# Designing a minibinder against a Lacinutrix DUF1508 protein

The site on this DUF1508 domain-containing protein from Lacinutrix posed a mixed chemical problem. Its strands and loops displayed lysines, arginines and glutamates among hydroxyl groups, exposed backbone and hydrophobic side chains. A binder had to cover the greasy parts while repaying each polar group for the water it lost.

Target sequence: MAVYEIYIPKRGEFRVLLKINSEITFVSQAYASKVESLEAIRQLRNYSDDVAAYKKKKLKCGSWCFEVLKPFNKAFLGRSSTYIDEASVSKKIIEMKTLAPKAKLKSEALVLS

Starting binder, 88 residues: MIDYDKVIEKISKKVDKKRGKDGAIMSREAKYLLKKAAKKSEEKFKAVLEVFKEALERPELAFLVLDVADEDDAVEKLIERFEEWKAQ

The predicted pose of the binder on its target:
């Protein structure tokens, strides 16, 4: 259903993914450590149920997405996938708002490179 | 001679097909960036094309595109960040 995953695109870079039905819905900013990325998941669980955390944005290419910000200080948490129009983004905000507060962290074995 | 329009359309269809499973970007992003790169040079076009080909295999790489999509120098920044990613 809805699951957080920690992705490591390169050594020293951690990103939080939120997948809903196996589709990547949200990608966090880059974090320098696993500890910071785990804290980001806690913050997403805490703030994602508040519509004020979401800001719709139209990209130069014509696609739409939303940004997720801490409601109080507008600190950037991450950005959604892209969608064809603003209405699609509005539906995805509701979906994330509903599911992200209670989404579980995917259990994974430690992978050494 | 590269037929840029044909190549752009082919990769755009693959991006759209992948989006429905685990992709994070749409063909609009690919068309936008590949067309901008083609106007600058064949070298930059091929470099951006490689980014999208890799992103088809690794949908998580969509963040590279999303991070730069609104920048005025998005083509150059995308290429630079992709090369940094590869060097790791």
């Amino acid at each position: 259903m809805a699951v957080y995953e920690i992705y490591i695109p390169k050594r020293g870079e951690f990103r939080v993914l939120l997948k809903i039905n196996s589709e990547i819905t949200f990608v966090s900013q880059a974090y320098a450590s696993k500890v910071e990325s785990l804290e980001a998941i806690r913050q997403l669980r805490n703030y994602s149920d508040d519509v004020a955390a979401y800001k719709k944005k139209k990209l130069k290419c014509g696609s739409w997405c939303f940004e997720v910000l801490k409601p109080f200080n507008k600190a950037f948490l991450g950005r959604s996938s892209t969608y064809i129009d603003e209405a699609s983004v509005s539906k995805k905000i509701i979906e994330m708002k509903t599911l992200a507060p209670k989404a579980k962290l995917k259990s994974e074995a430690l992978v050494l490179s | 001679m590269i037929d840029y329009d044909k190549v752009i359309e082919k990769i755009s269809k693959k991006v759209d097909k992948k989006r429905g499973k685990d992709g994070a970007i749409m063909s609009r992003e690919a068309k936008y960036l590949l067309k901008k790169a083609a106007k600058k040079s064949e070298e930059k076009f091929k470099a951006v094309l490689e980014v999208f080909k890799e992103a088809l295999e690794r949908p998580e790489l969509a963040f590279l595109v999303l991070d730069v999509a609104d920048e005025d120098d998005a083509v150059e920044k995308l290429i630079e960040r992709f090369e940094e990613w590869k060097a790791q």

All structures and binding outcomes here were predicted by computer, and none was measured. Each variant carried substitutions in the binder and was compared with the baseline, the best design up to that point.

## 1. Positions 32 and 63

With tyrosine 32 to aspartate and phenylalanine 63 to lysine, predicted affinity came out far behind the starting baseline. Tyr32 in helix 2 had rested against target Lys60 and Cys61, and Phe63 in helix 4 against target Tyr7, Pro9 and Arg15. The variant could not be placed reliably. Trading both rings for charges probably removed useful packing.

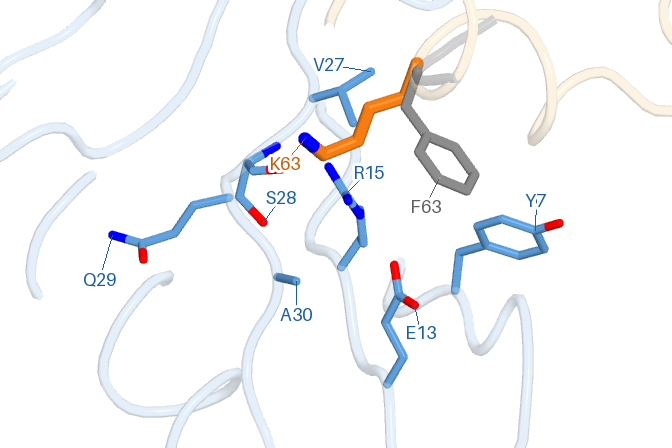
Phenylalanine 63 to lysine, overlaid on the earlier pose near target Tyr7 and Arg15, with the old side chain gray, the new orange and target residues blue. These views use one predicted model apiece and draw its polar contacts as dashes; the text counts only contacts that most of the models share.

## 2. Positions 19 and 71

Arginine 19 to glutamate with glutamate 71 to methionine: predicted binding deteriorated. Arg19 in helix 1 had formed a salt bridge with target Glu23, while loop residue Glu71 only grazed target Lys60. No dependable pose emerged. Repulsion from Glu23 was a plausible, though unisolated, cause.

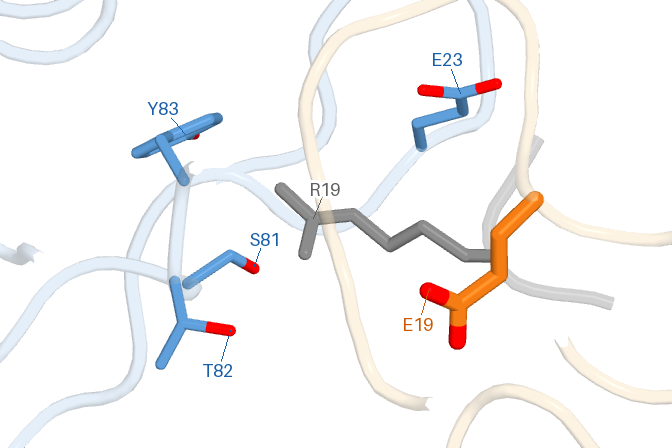
Arginine 19 to glutamate, near target Glu23, Thr82 and Tyr83.

## 3. Position 63

With phenylalanine 63 to tyrosine, the modelled interaction gained strength, and the variant became the baseline. The ring still met target Tyr7, Pro9 and Arg15, and binder Glu84 gained a salt bridge to target Lys10. The added hydroxyl may have suited this partly polar patch, but it showed no hydrogen bond to explain the gain.

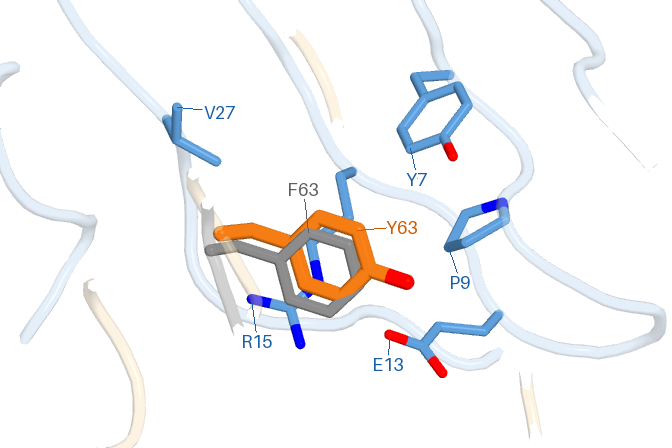
Phenylalanine 63 to tyrosine, near target Tyr7, Pro9 and Arg15.

## 4. Positions 19 and 26

For arginine 19 to lysine with methionine 26 to aspartate, computed affinity came out far ahead, and both were carried forward. Lys19 kept arginine's contacts with target Glu23, Tyr83 and the Thr82 backbone. Loop residue Asp26 retained much of methionine's packing and added hydrogen bonds to target Ser63 and Thr82, replacing those of binder Glu29. A short carboxylate seemed suited to these hydroxyls, although neither substitution was tested alone.

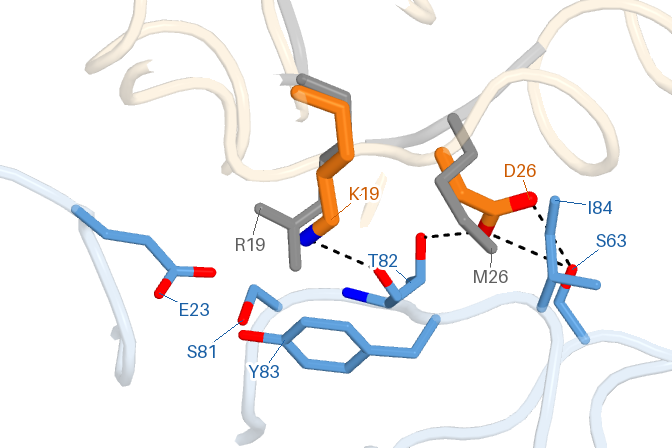
Arginine 19 to lysine and methionine 26 to aspartate, near target Glu23, Ser63 and Thr82.

## 5. Positions 26 and 61

Aspartate 26 to glutamate with leucine 61 to isoleucine: expected binding fell below the baseline. Glu26 still bonded to target Ser63 but lost its side-chain hydrogen bond to Thr82, perhaps through excess length. Residue 61 in helix 4 only brushed target Tyr7, before and after.

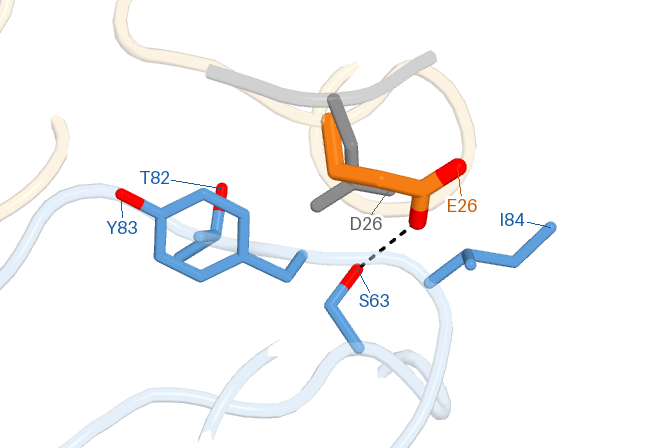
Aspartate 26 to glutamate, near target Ser63 and Thr82.

## 6. Positions 24 and 66

With alanine 24 to proline and leucine 66 to isoleucine, the predicted interaction lost much of its strength. Loop residue Ala24 had shared a backbone hydrogen bond with target Thr82. Proline, which lacks an amide hydrogen, lost it, and binder Asp26 lost its own backbone bond there. Ile66 in helix 4 kept leucine's contacts with target Val27 and Arg79, making the loop the likelier culprit.

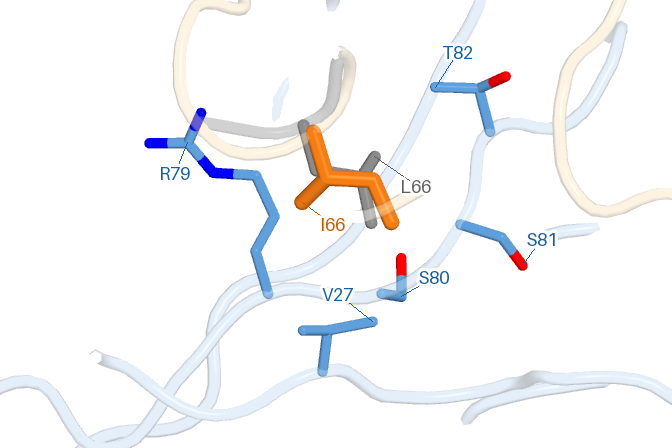
Leucine 66 to isoleucine, near target Val27, Arg79 and Ser80.

## 7. Positions 70 and 84

For aspartate 70 to serine with glutamate 84 to lysine, modelled affinity came out far behind. Asp70 in a loop had paired with target Lys57, and Glu84 in helix 5 with target Lys10. The pose became uncertain, plausibly because these lysines lost their acidic partners.

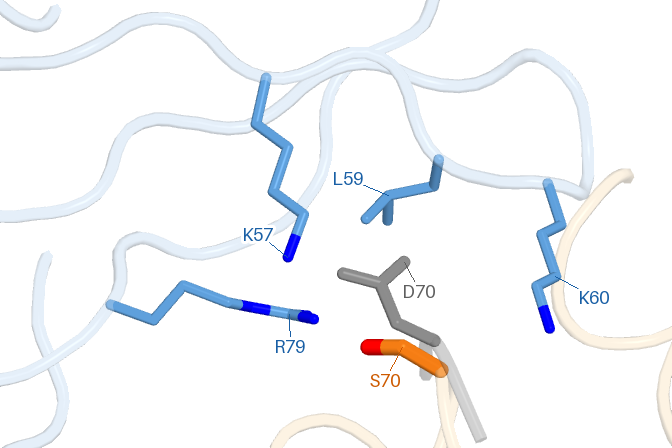
Aspartate 70 to serine, near target Lys57 and Lys60.

## 8. Positions 32 and 60

Tyrosine 32 to glycine with glutamate 60 to methionine: computed binding deteriorated sharply. Gly32 lost tyrosine's contact with target Cys61, and glycine also tends to destabilize helices. Met60 in helix 4 kept contact with target Tyr7 and reached Leu17, but the pair still fared poorly.

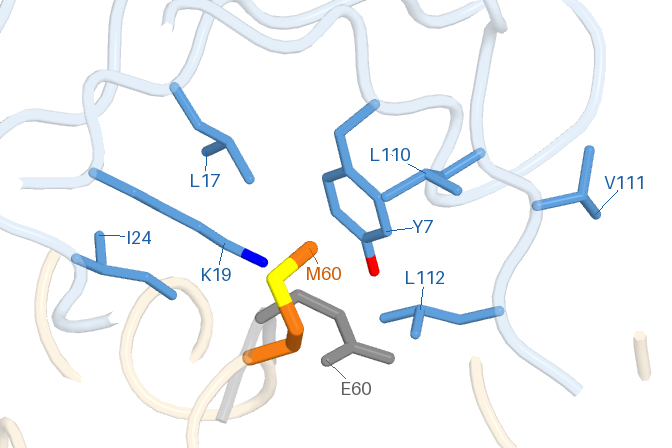
Glutamate 60 to methionine, near target Tyr7 and Leu17.

## 9. Position 25

With isoleucine 25 to histidine, the predicted interaction weakened. Either residue merely skimmed target Thr82, but neighboring Asp26 lost its side-chain hydrogen bond to Thr82 and its contact with target Ile84. Ile25 may therefore have helped by shaping the binder's loop.

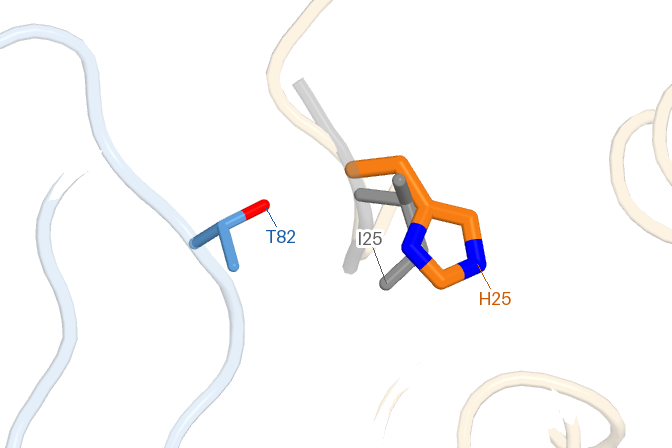
Isoleucine 25 to histidine, near target Thr82.

## 10. Positions 25 and 26

For isoleucine 25 to serine with aspartate 26 to glutamine, expected affinity fell far behind. The loop apparently shifted: Ser25 took over contacts with target Ser63, Thr82, Tyr83 and Ile84, leaving Gln26 almost unengaged. Binder Lys19 lost its hold on Thr82 and Tyr83, and binder Asp22 lay near the like-charged target Glu23.

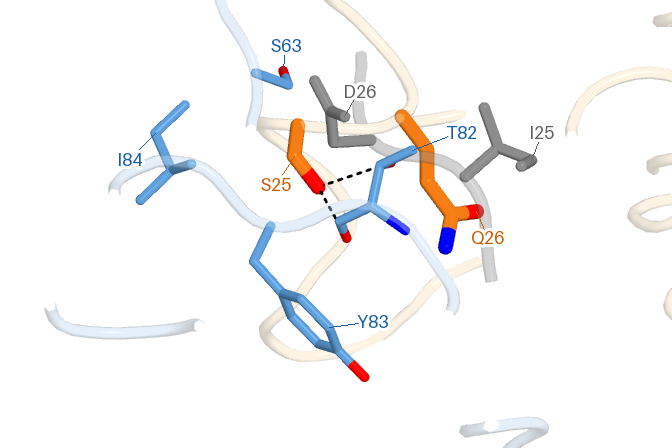
Isoleucine 25 to serine and aspartate 26 to glutamine, near target Ser63, Thr82 and Tyr83.

## 11. Positions 19 and 67

Lysine 19 to arginine with aspartate 67 to proline: modelled binding dropped steeply. Arg19 reproduced lysine's contacts, whereas Pro67 gave up the salt bridge to target Arg15 and may have distorted helix 4. Suspicion thus fell mainly on the proline.

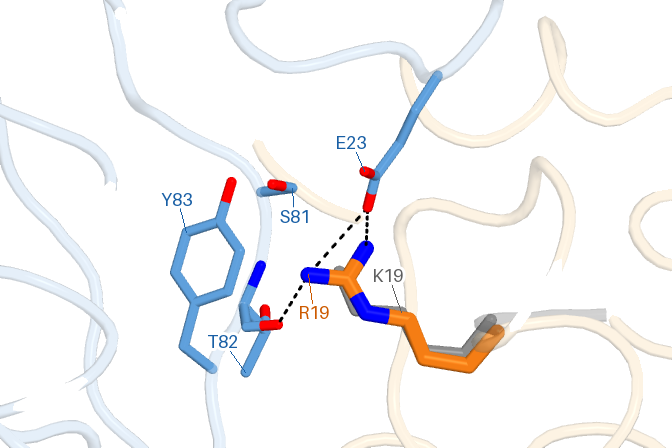
Lysine 19 to arginine, near target Glu23, Thr82 and Tyr83.

## 12. Position 61

With leucine 61 to histidine, the computed interaction became much weaker. Leucine had hardly met target Tyr7, while histidine lay against it and formed a hydrogen bond. However, binder Asp26 lost contact with target Tyr83, and binder Trp85 with target Pro9. Leucine may have supported the binder's own packing, though the contacts left the cause unclear.

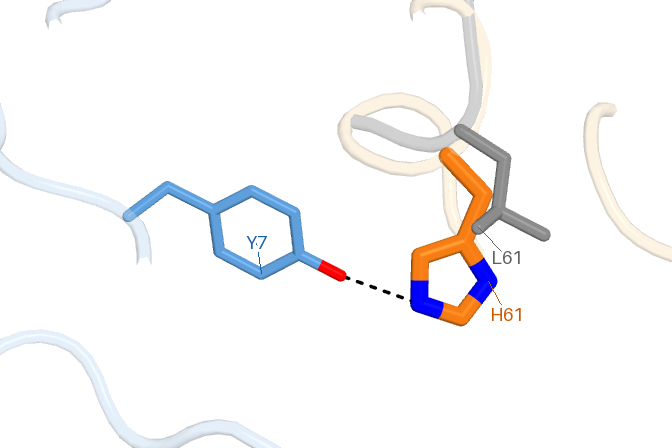
Leucine 61 to histidine, near target Tyr7.

## 13. Position 70

The predicted affinity of the aspartate 70 to glutamate variant came out far behind. Glu70 touched target Leu59 and hydrogen-bonded with target Lys60, but the salt bridge to target Lys57 disappeared. Since the charge was unchanged, the extra methylene probably misplaced the carboxylate.

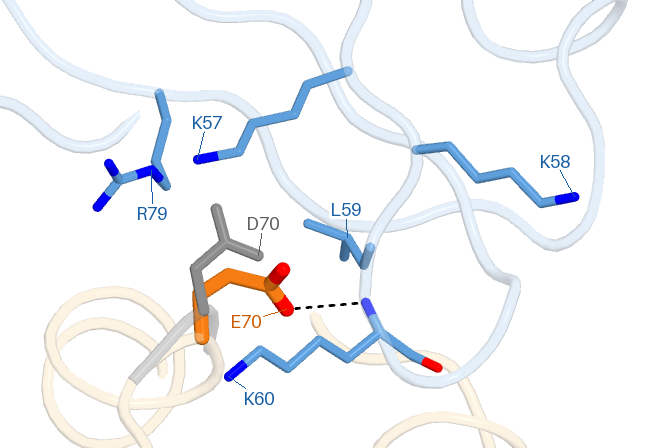
Aspartate 70 to glutamate, near target Lys57, Leu59 and Lys60.

## 14. Positions 67 and 70

Aspartate 67 to asparagine with aspartate 70 to isoleucine: expected binding deteriorated greatly. The acids that had paired with target Arg15 and Lys57 were both gone, and no trustworthy pose remained. Neutral side chains seemed poor partners for these charges.

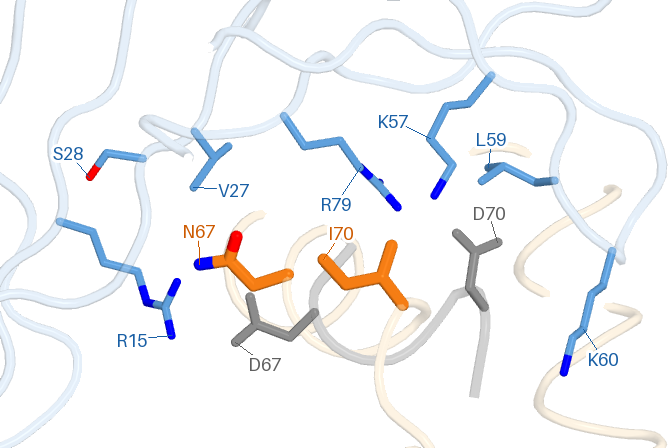
Aspartate 67 to asparagine and aspartate 70 to isoleucine, near target Arg15 and Lys57.

## 15. Positions 29 and 39

With glutamate 29 to proline and lysine 39 to glutamate, the modelled interaction gained strength, and both entered the baseline. Pro29 kept contact with target Cys61 and added Thr82. Proline is often tolerated early in a helix and may have stiffened helix 2. Residue 39 made no lasting target contact, but its charge reversal could have favored this lysine-rich site, so credit stayed undivided.

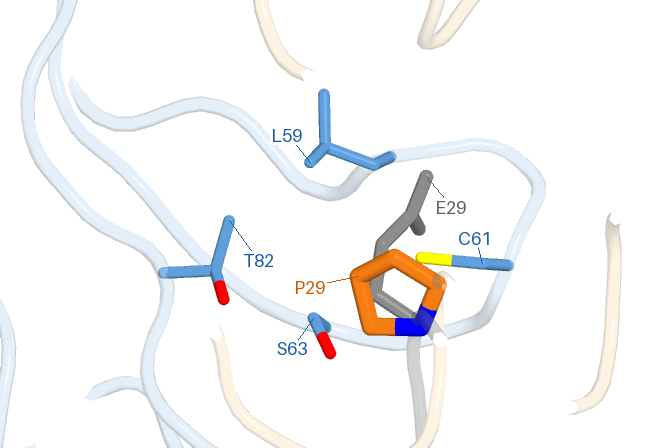
Glutamate 29 to proline, near target Cys61 and Thr82.

## 16. Position 26

The computed affinity of the aspartate 26 to isoleucine variant came out far behind. Ile26 lost the hydrogen bonds to target Ser63 and Thr82. Binder Ile25 moved against the target instead, and binder Lys19 lost its contacts with target Glu23, Thr82 and Tyr83. The branched, nonpolar side chain apparently failed to anchor the loop.

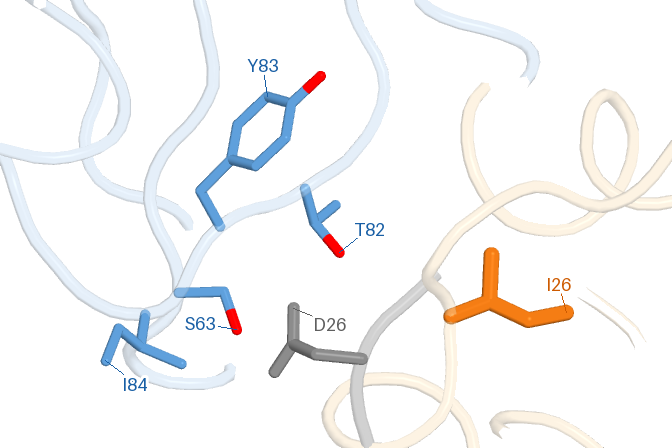
Aspartate 26 to isoleucine, near target Ser63, Thr82 and Ile84.

## What this target wants from a binder

Variant 15 was the best overall, with a confidently modelled interface and far stronger predicted binding than the start. It carried Lys19, Asp26, Pro29, Glu39 and Tyr63.

Final binder: MIDYDKVIEKISKKVDKKKGKDGAIDSRPAKYLLKKAAEKSEEKFKAVLEVFKEALERPELAYLVLDVADEDDAVEKLIERFEEWKAQ

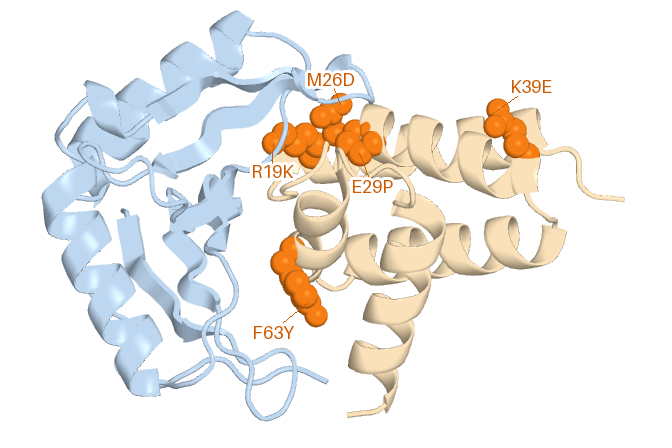
The final complex, with the target pale blue, the binder pale orange and side chains differing from the start as orange spheres.

The predictions favored a binder loop fitted closely to target Ser63 and Thr82, with Ala24 supplying a backbone hydrogen bond, Ile25 retained and a short aspartate at 26. Beside it, they favored a positive side chain at binder position 19, facing target Glu23.

Along the target's basic surface, they favored binder acids: Asp67 for Arg15, Glu84 for Lys10 and, specifically, aspartate at 70 for Lys57. Binder rings covered the remaining patches, with Tyr63 against target Tyr7, Pro9 and Arg15, and Tyr32 and Pro29 against target Cys61.

The predictions disfavored lengthening the binder's aspartates at 26 and 70, removing its salt bridges or aromatic rings, and placing proline at 24 or 67, though much of this evidence came from paired substitutions. They also disfavored histidine at 25 or 61, where the original hydrophobic residues seemed to matter despite scarcely reaching the target.